Scientist: The target is a bacterial SCP orthologue domain-containing protein, with this sequence: MPARLKVLTAAELESADTKARVKHYLAVLETRAPGKSVEVRVPPFAAVQAIPGVRHTRGTPPAVVETDAETWLAVATGRTTWAEAVDSGKVAASGERTDLTPYLPLTEGTAP

The starting nanobody is: QVQLQESGGGLVQAGGSLRLSCAASGRNFRSYDMGWYRQAPGKEREFVATISRRGRTYYADSVKGRFTISRDNAKNTVYLQMNSLKPEDTAVYYCAAASPDADDDTSSFEMDHYWGQGTQVTVSS

Predicted starting complex, target first:
């Protein structure tokens, strides 16, 4: 059974490694934009289903975002805009509602 | 639910090449992100390379430009081409399959890994 992702405290985040930071910001996105219309994947570490909208039918994910850990952390913390990351090819976004701009950065309002 | 078997390990001189293969059995190979990890004696297992179910590749900095991961979904097989090998690459190499959770009630997850038994790669100087 896969472990659920959790939002870290500020102290935990300060000492977190790359994997833990990736998981943290995926959990923040899920909390901020709950839903199952988009799968956001950061292989090989973690994924989240997020964003309000029409839920996928079994076996056919209609919308997916996939990126590496460094790019995910850059957009999550605001070091890179979503548009820049997509335009540079560092984020693969396919399907509806995959523009995450309205939710970024994930550092603002991250306290529970 | 997926079983993985590595092959292609062996002894090679520094600067040489090896190609590792990993045969997967079980259903839904296409739904797995596939990868390679390695573990040297006395060290933690470390990430080497992954190829997602969508075909995108990701590498550890220590192997970028030297190693290439690929997959063949028709043969349920993933490969690691290792060029310009160094003694520091000596390790047991593990194939890994990371599946997304198909449970409709789960909205976020750490990816689960299924592991092969490993294949020894030894690079002599």
């Amino acid at each position: 059974m896969p472990a659920r992702l959790k939002v870290l405290t500020a102290a935990e985040l300060e000492s977190a490694d790359t994997k833990a930071r990736v998981k943290h910001y995926l959990a923040v996105l899920e909390t901020r934009a709950p839903g199952k219309s988009v799968e956001v994947r950061v292989p090989p570490f973690a994924a989240v289903q997020a964003i309000p909208g029409v839920r996928h039918t079994r076996g056919t994910p209609p919308a997916v975002v996939e990126t590496d850990a460094e790019t995910w952390l850059a957009v999550a913390t605001g070091r890179t805009t979503w548009a820049e990351a997509v335009d540079s090819g560092k984020v693969a976004a396919s399907g509806e509602r995959t523009d995450l701009t309205p939710y970024l950065p994930l550092t603002e309002g991250t306290a529970p | 639910q997926v079983q993985l078997q590595e092959s292609g390990g062996g002894l090679v001189q520094a600067g040489g090449s090896l190609r590792l293969s990993c045969a997967a059995s079980g259903r839904n190979f296409r739904s797995y992100d596939m990868g390679w990890y390695r573990q040297a004696p006395g060290k933690e297992r470390e990430f080497v390379a992954t190829i997602s179910r969508r075909g995108r590749t990701y590498y550890a900095d220590s192997v970028k430009g030297r190693f290439t991961i690929s997959r063949d979904n028709a043969k349920n097989t993933v490969y690691l081409q290792m060029n310009s090998l160094k003694p520091e690459d000596t390790a047991v190499y593990y194939c890994a399959a990371a599946s997304p959770d198909a449970d409709d009630d789960t909205s976020s997850f750490e990816m689960d890994h299924y592991w092969g038994q490993g294949t020894q790669v030894t690079v002599s100087s």

All structures and effects on binding here are computed by a model rather than measured. What does M111F do in the binder's CDR3?

Colleague: It is predicted to be harmless, but brings no gain, so M111 stays. Methionine lies against target residues P43 through A46 and shares a backbone hydrogen bond with F45. Phenylalanine keeps all of this and also reaches target A47, suggesting that either hydrophobic side chain suits the patch.

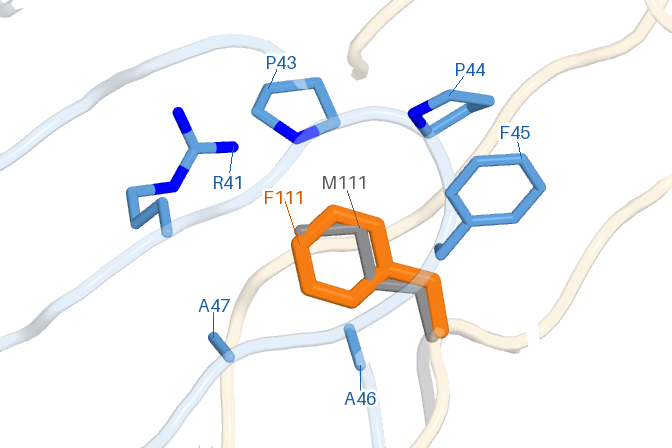
M111F beside target R41 and P43 through A47, with the old side chain gray, the new one orange and target residues blue. The close-ups each come from a single predicted structure, whose polar contacts are dashed; the discussion ignores those that don't recur across predictions.

Scientist: And D112W, next door?

Colleague: That mutant ranks worse. The aspartate only grazes target M1 and P2, yet with tryptophan the model cannot place the binder reliably. Those faint contacts don't explain the loss.

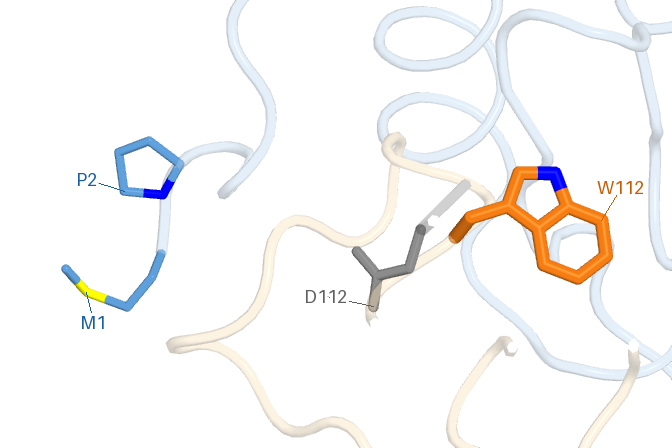
D112W with target M1 and P2.

Scientist: What about D101I, earlier in CDR3?

Colleague: It ranks about the same and is not kept. Aspartate has no consistent partner, while isoleucine rests on target A47. Elsewhere, hydrogen bonds form to target R4 and P44 and one to K36 disappears, with no net benefit.

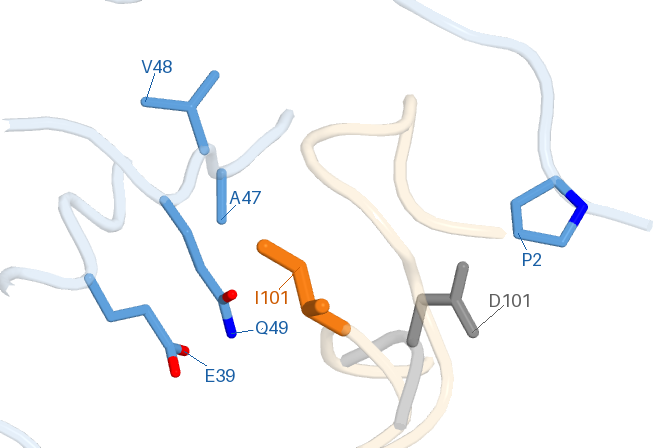
D101I near target E39, A47, V48 and Q49.

Scientist: How does R56H fare in CDR2?

Colleague: Predicted affinity is essentially unchanged, and arginine stays. It touches target A92 and hydrogen-bonds to the backbone of G89, whereas histidine bonds to target E66. One polar contact may simply stand in for another.

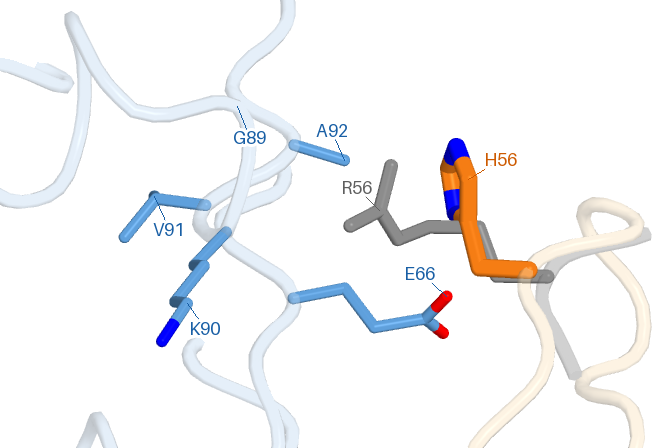
R56H with target E66, G89 and A92.

Scientist: What happens with A102Y in CDR3?

Colleague: It ranks far better and becomes the running best. Alanine makes no lasting contact, but tyrosine lies against target E39, V48 and Q49 and hydrogen-bonds to E39. A large ring with a polar tip seems well suited to reaching this partly polar strand surface.

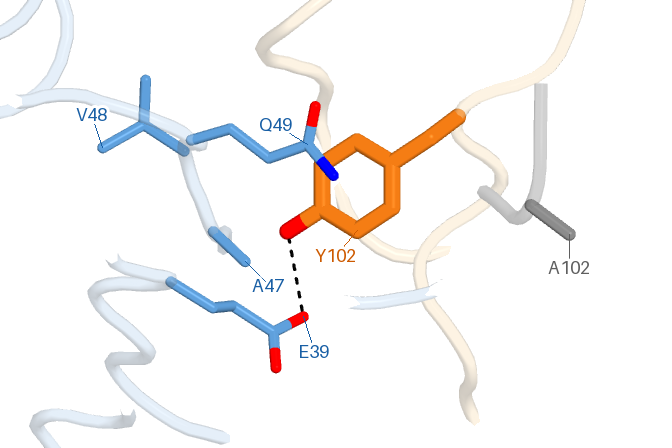
A102Y with target E39, V48 and Q49.

Scientist: With that tyrosine in place, what does S107T do?

Colleague: It is expected to help, and joins the running best. Like serine, threonine at this CDR3 position hydrogen-bonds to target E30 and pairs with the backbone of Q49, but it also bonds to the backbone of target A3. Its extra methyl group may steady the loop. Nearby, binder D112 gains a salt bridge to target K19, though binder S108 loses its bond to target E30.

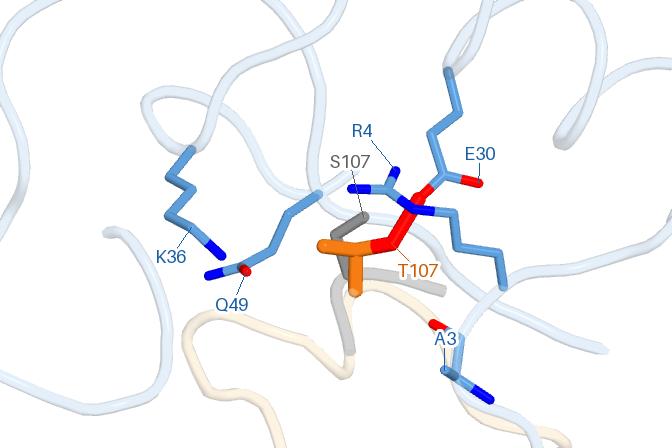
S107T among target A3, E30 and Q49.

Scientist: Back in CDR2, what about S52Q?

Colleague: Predicted affinity is much lower. Serine hydrogen-bonds to target E66, and the glutamine mutant has no dependable binding arrangement. The longer side chain may not fit, although an uncertain structure cannot confirm that.

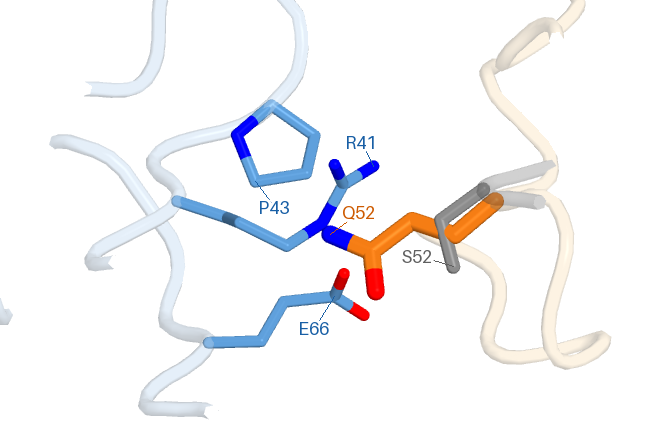
S52Q laid onto the earlier design's pose, with target R41, P43 and E66.

Scientist: How does Y102S compare with the running best?

Colleague: It ranks far lower. Tyrosine now touches target E39, Q49, G59 and T60 and hydrogen-bonds to E39, while serine holds on to none of them. A hydroxyl group apparently does little without the ring's reach and surface.

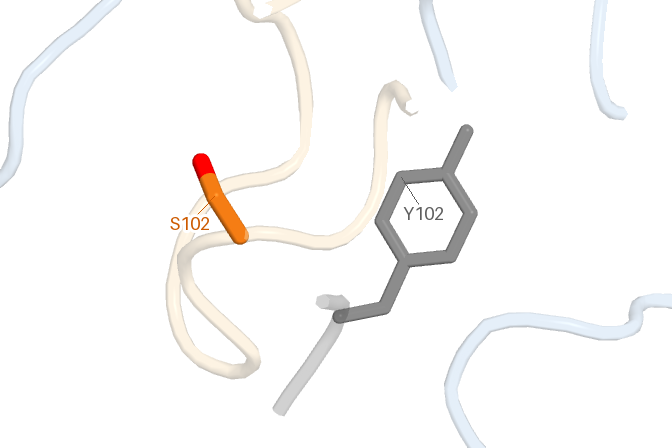
Y102S, with the old binder laid onto the new pose and no target residue close enough to draw.

Scientist: What does R56H do in the current background?

Colleague: Here it is predicted to be harmful. Arginine now forms a salt bridge with target E66 and leans on E66 and A92, while histidine offers only a hydrogen bond to E66. The earlier swap had no salt bridge to lose, which may explain the difference.

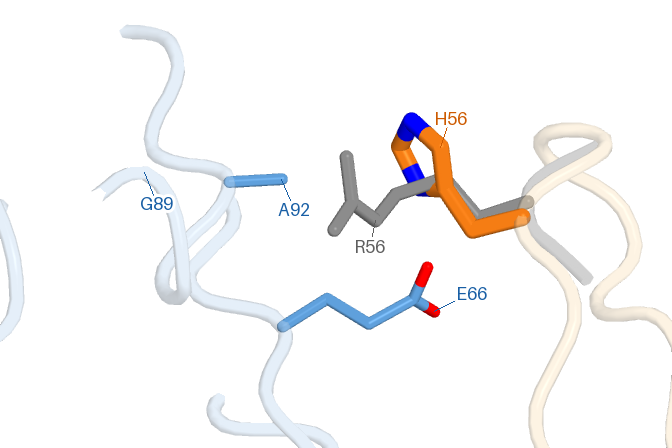
R56H beside target E66, G89 and A92.

Scientist: And R54L, in the same loop?

Colleague: Predicted affinity is much higher, so leucine is carried forward. Arginine touches target V64, and leucine covers both V64 and E66. A compact hydrophobic side chain probably suits the valine and the carbon stem of the glutamate better. Over in CDR3, binder D104 gains a salt bridge to target K36 and a backbone hydrogen bond to target R4, which may contribute.

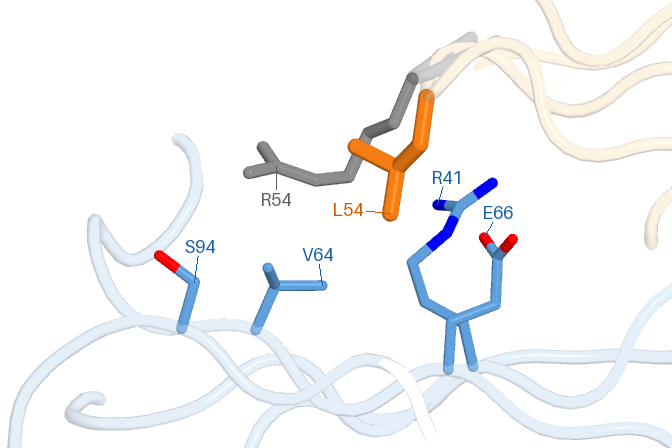
R54L with target R41, V64, E66 and S94.

Scientist: What about reversing a charge in CDR1 with D33K?

Colleague: That is expected to hurt badly. Aspartate forms a salt bridge with target R41, despite sitting near the negative target E66. With lysine, the model finds no trustworthy pose. A positive charge facing that arginine plausibly turns attraction into repulsion.

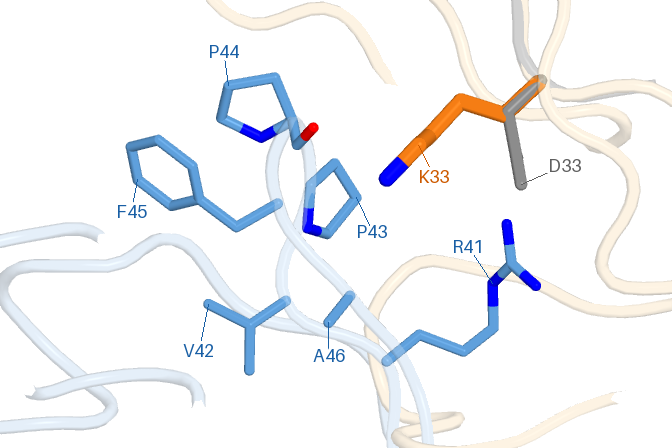
D33K laid onto the earlier design's pose, with target R41 through A46.

Scientist: How does M111F do on this running best?

Colleague: It again ranks about level, and methionine is retained. Both residues cover target R41 and P43 through A46 and keep the backbone bond to F45, though phenylalanine loses touch with V42. The ring seems to offer nothing beyond what the flexible methionine supplies.

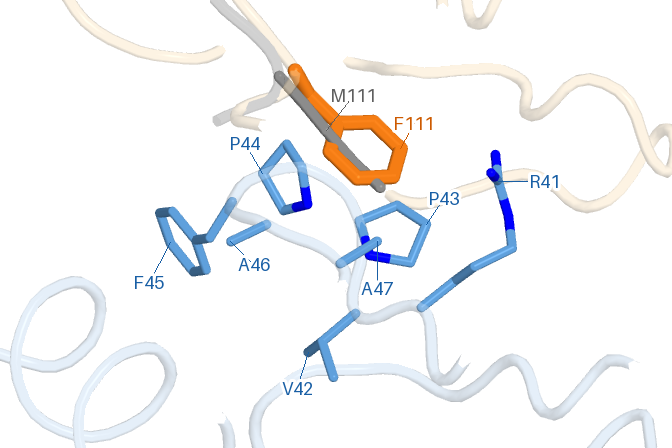
M111F alongside target R41 through A47.

Scientist: And nearby F109Y?

Colleague: It is predicted to be harmless, with no advantage to carry forward. Either ring rests on target A47, and the backbone pairing with that residue persists. Tyrosine adds a hydrogen bond to target R41, perhaps worth little because such polar groups can also bond to water.

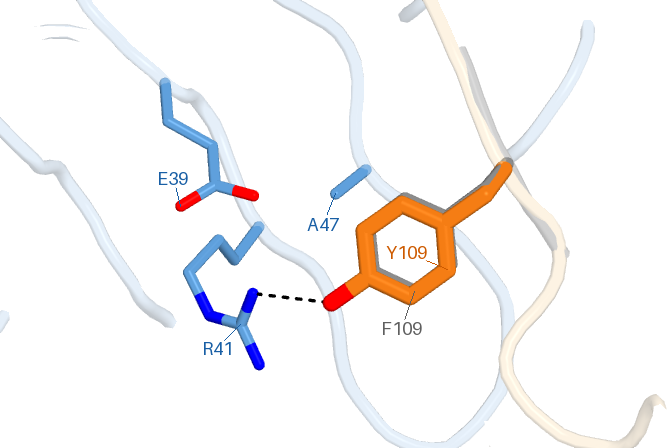
F109Y with target E39, R41 and A47.

Scientist: What if T107S restores the serine?

Colleague: The mutant ranks lower, so threonine stays. Serine keeps the bonds to target E30 and Q49 but loses threonine's contacts with A3 and R4. Both directions of this swap suggest that the branched side chain helps hold CDR3 against the target's N-terminal segment.

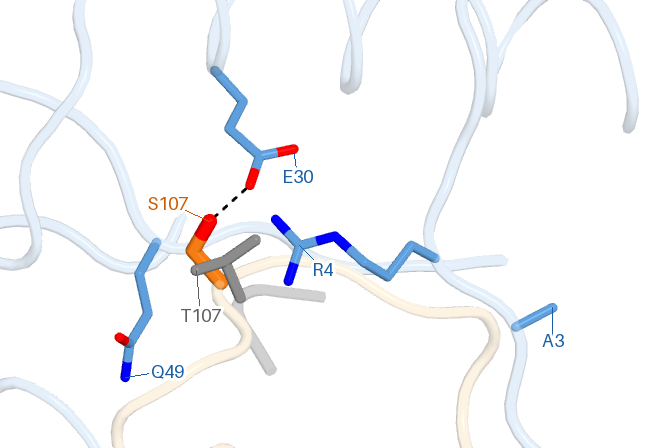
T107S among target A3, R4, E30 and Q49.

Scientist: What does Y102E do?

Colleague: It is predicted to be very harmful. Tyrosine's hydrogen bond to target E39 and its packing against E39, Q49, T60 and P61 all vanish, and glutamate finds no stable partner. Repulsion from target E39 could contribute, but serine's similar result points to the missing ring.

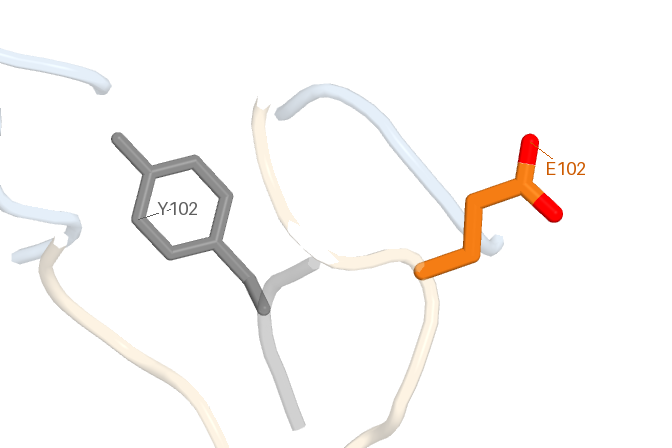
Y102E, with the old binder laid onto the new pose and no target residue within drawing range.

Scientist: How about S108W in CDR3?

Colleague: It ranks higher and becomes the running best. Serine touches target L5 and V48 and bonds to the backbone of A3 and L5. Tryptophan keeps that packing, spreads across target M1, P2, R4 and K23, and bonds to the backbone of P2 instead. The broad ring's coverage seems to outweigh the hydrogen bonds that binder D104 and T107 lose with target R4.

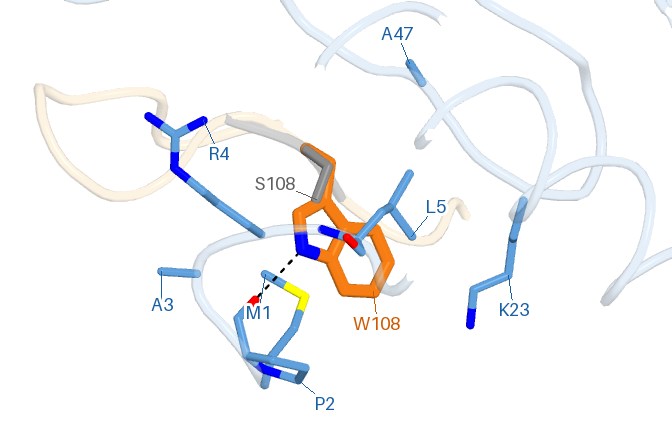
S108W with target M1 through L5, K23 and A47.

Scientist: And a tryptophan in CDR1, D33W?

Colleague: Predicted affinity is far lower. The ring lies against target R41 and P43, but the salt bridge to R41 is gone, and binder S52 loses its hydrogen bond to target E66. Together with the lysine result, this suggests the site needs a small, negative side chain.

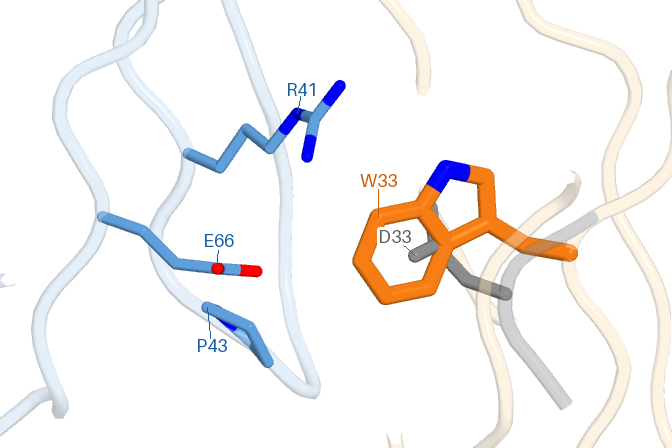
D33W beside target R41, P43 and E66.

Scientist: What about returning to alanine with Y102A?

Colleague: It ranks far worse. Alanine merely brushes target Q49, while tyrosine covers E39, Q49, G59 and T60, with a hydrogen bond to E39 and a backbone pairing with G59. The other retained mutations evidently cannot make up for the ring.

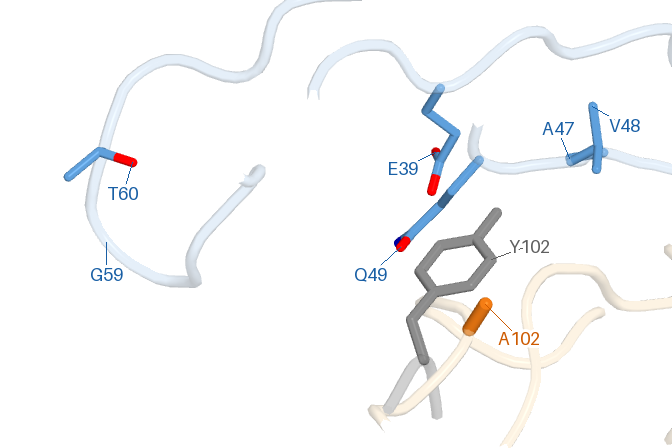
Y102A with target E39, Q49, G59 and T60.

Scientist: How does D112F fare, farther along CDR3?

Colleague: It is expected to hurt. Aspartate forms a salt bridge with target K19, while phenylalanine makes no persistent contact. The binder also shifts, losing the bridge from its R56 to target E66 and bringing its D105 near the like-charged target E30. Losing the K19 pairing may matter, but tryptophan also ranks worse in a background without that bridge, so aspartate may support the loop's shape too.

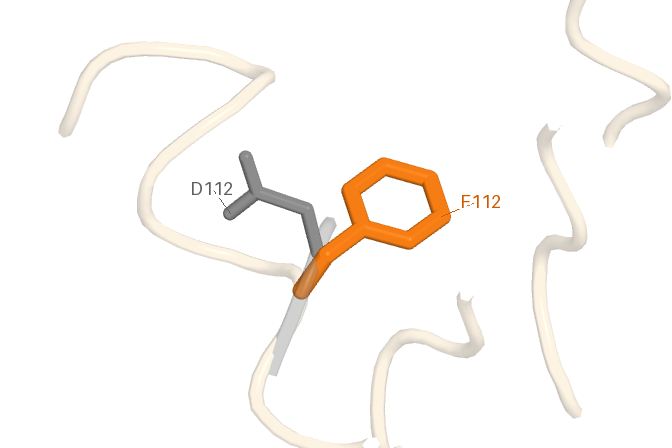
D112F, with the old binder laid onto the new pose and no target residue near enough to show.

Scientist: Which design ranks best overall?

Colleague: The one combining R54L, A102Y, S107T and S108W. It ranks far better than the start, and its interface is predicted with confidence. Its sequence is: QVQLQESGGGLVQAGGSLRLSCAASGRNFRSYDMGWYRQAPGKEREFVATISRLGRTYYADSVKGRFTISRDNAKNTVYLQMNSLKPEDTAVYYCAAASPDYDDDTTWFEMDHYWGQGTQVTVSS

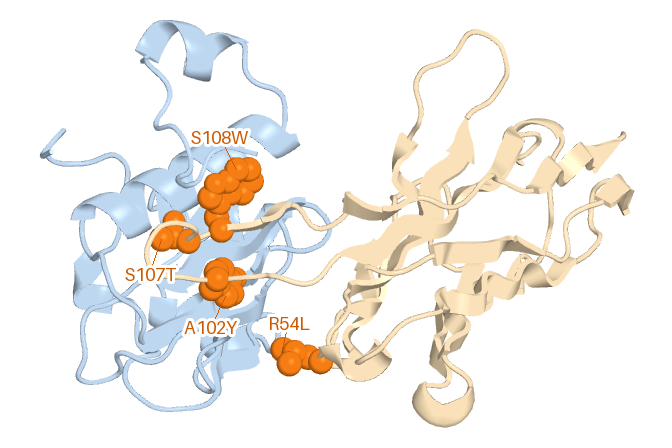
The whole final complex, with the target pale blue, the binder pale orange and the side chains from R54L, A102Y, S107T and S108W as orange spheres.

Scientist: So what does this target want from a binder?

Colleague: The predictions favor a CDR3 that combines backbone pairing with well-placed rings. Binder positions 107, 109 and 111 pair with the backbone of target Q49, A47 and F45. Threonine is preferred to serine at 107, while 109 accepts phenylalanine or tyrosine and 111 accepts methionine or phenylalanine. Tyrosine at 102 is strongly favored for reaching target E39 and Q49, and tryptophan at 108 adds coverage of the target's N-terminus.

In CDR2, they favor hydrophobic leucine at 54 against target V64, with a small serine at 52 and a positive arginine at 56 engaging target E66. Aspartates suit binder positions 33 and 112, opposite target R41 and K19.

They argue against small or acidic replacements for binder Y102, glutamine at 52, lysine or tryptophan at 33, and aromatic rings at 112. Added bulk is expected to pay where it reaches more of the target while leaving the salt bridges and main backbone pairings intact.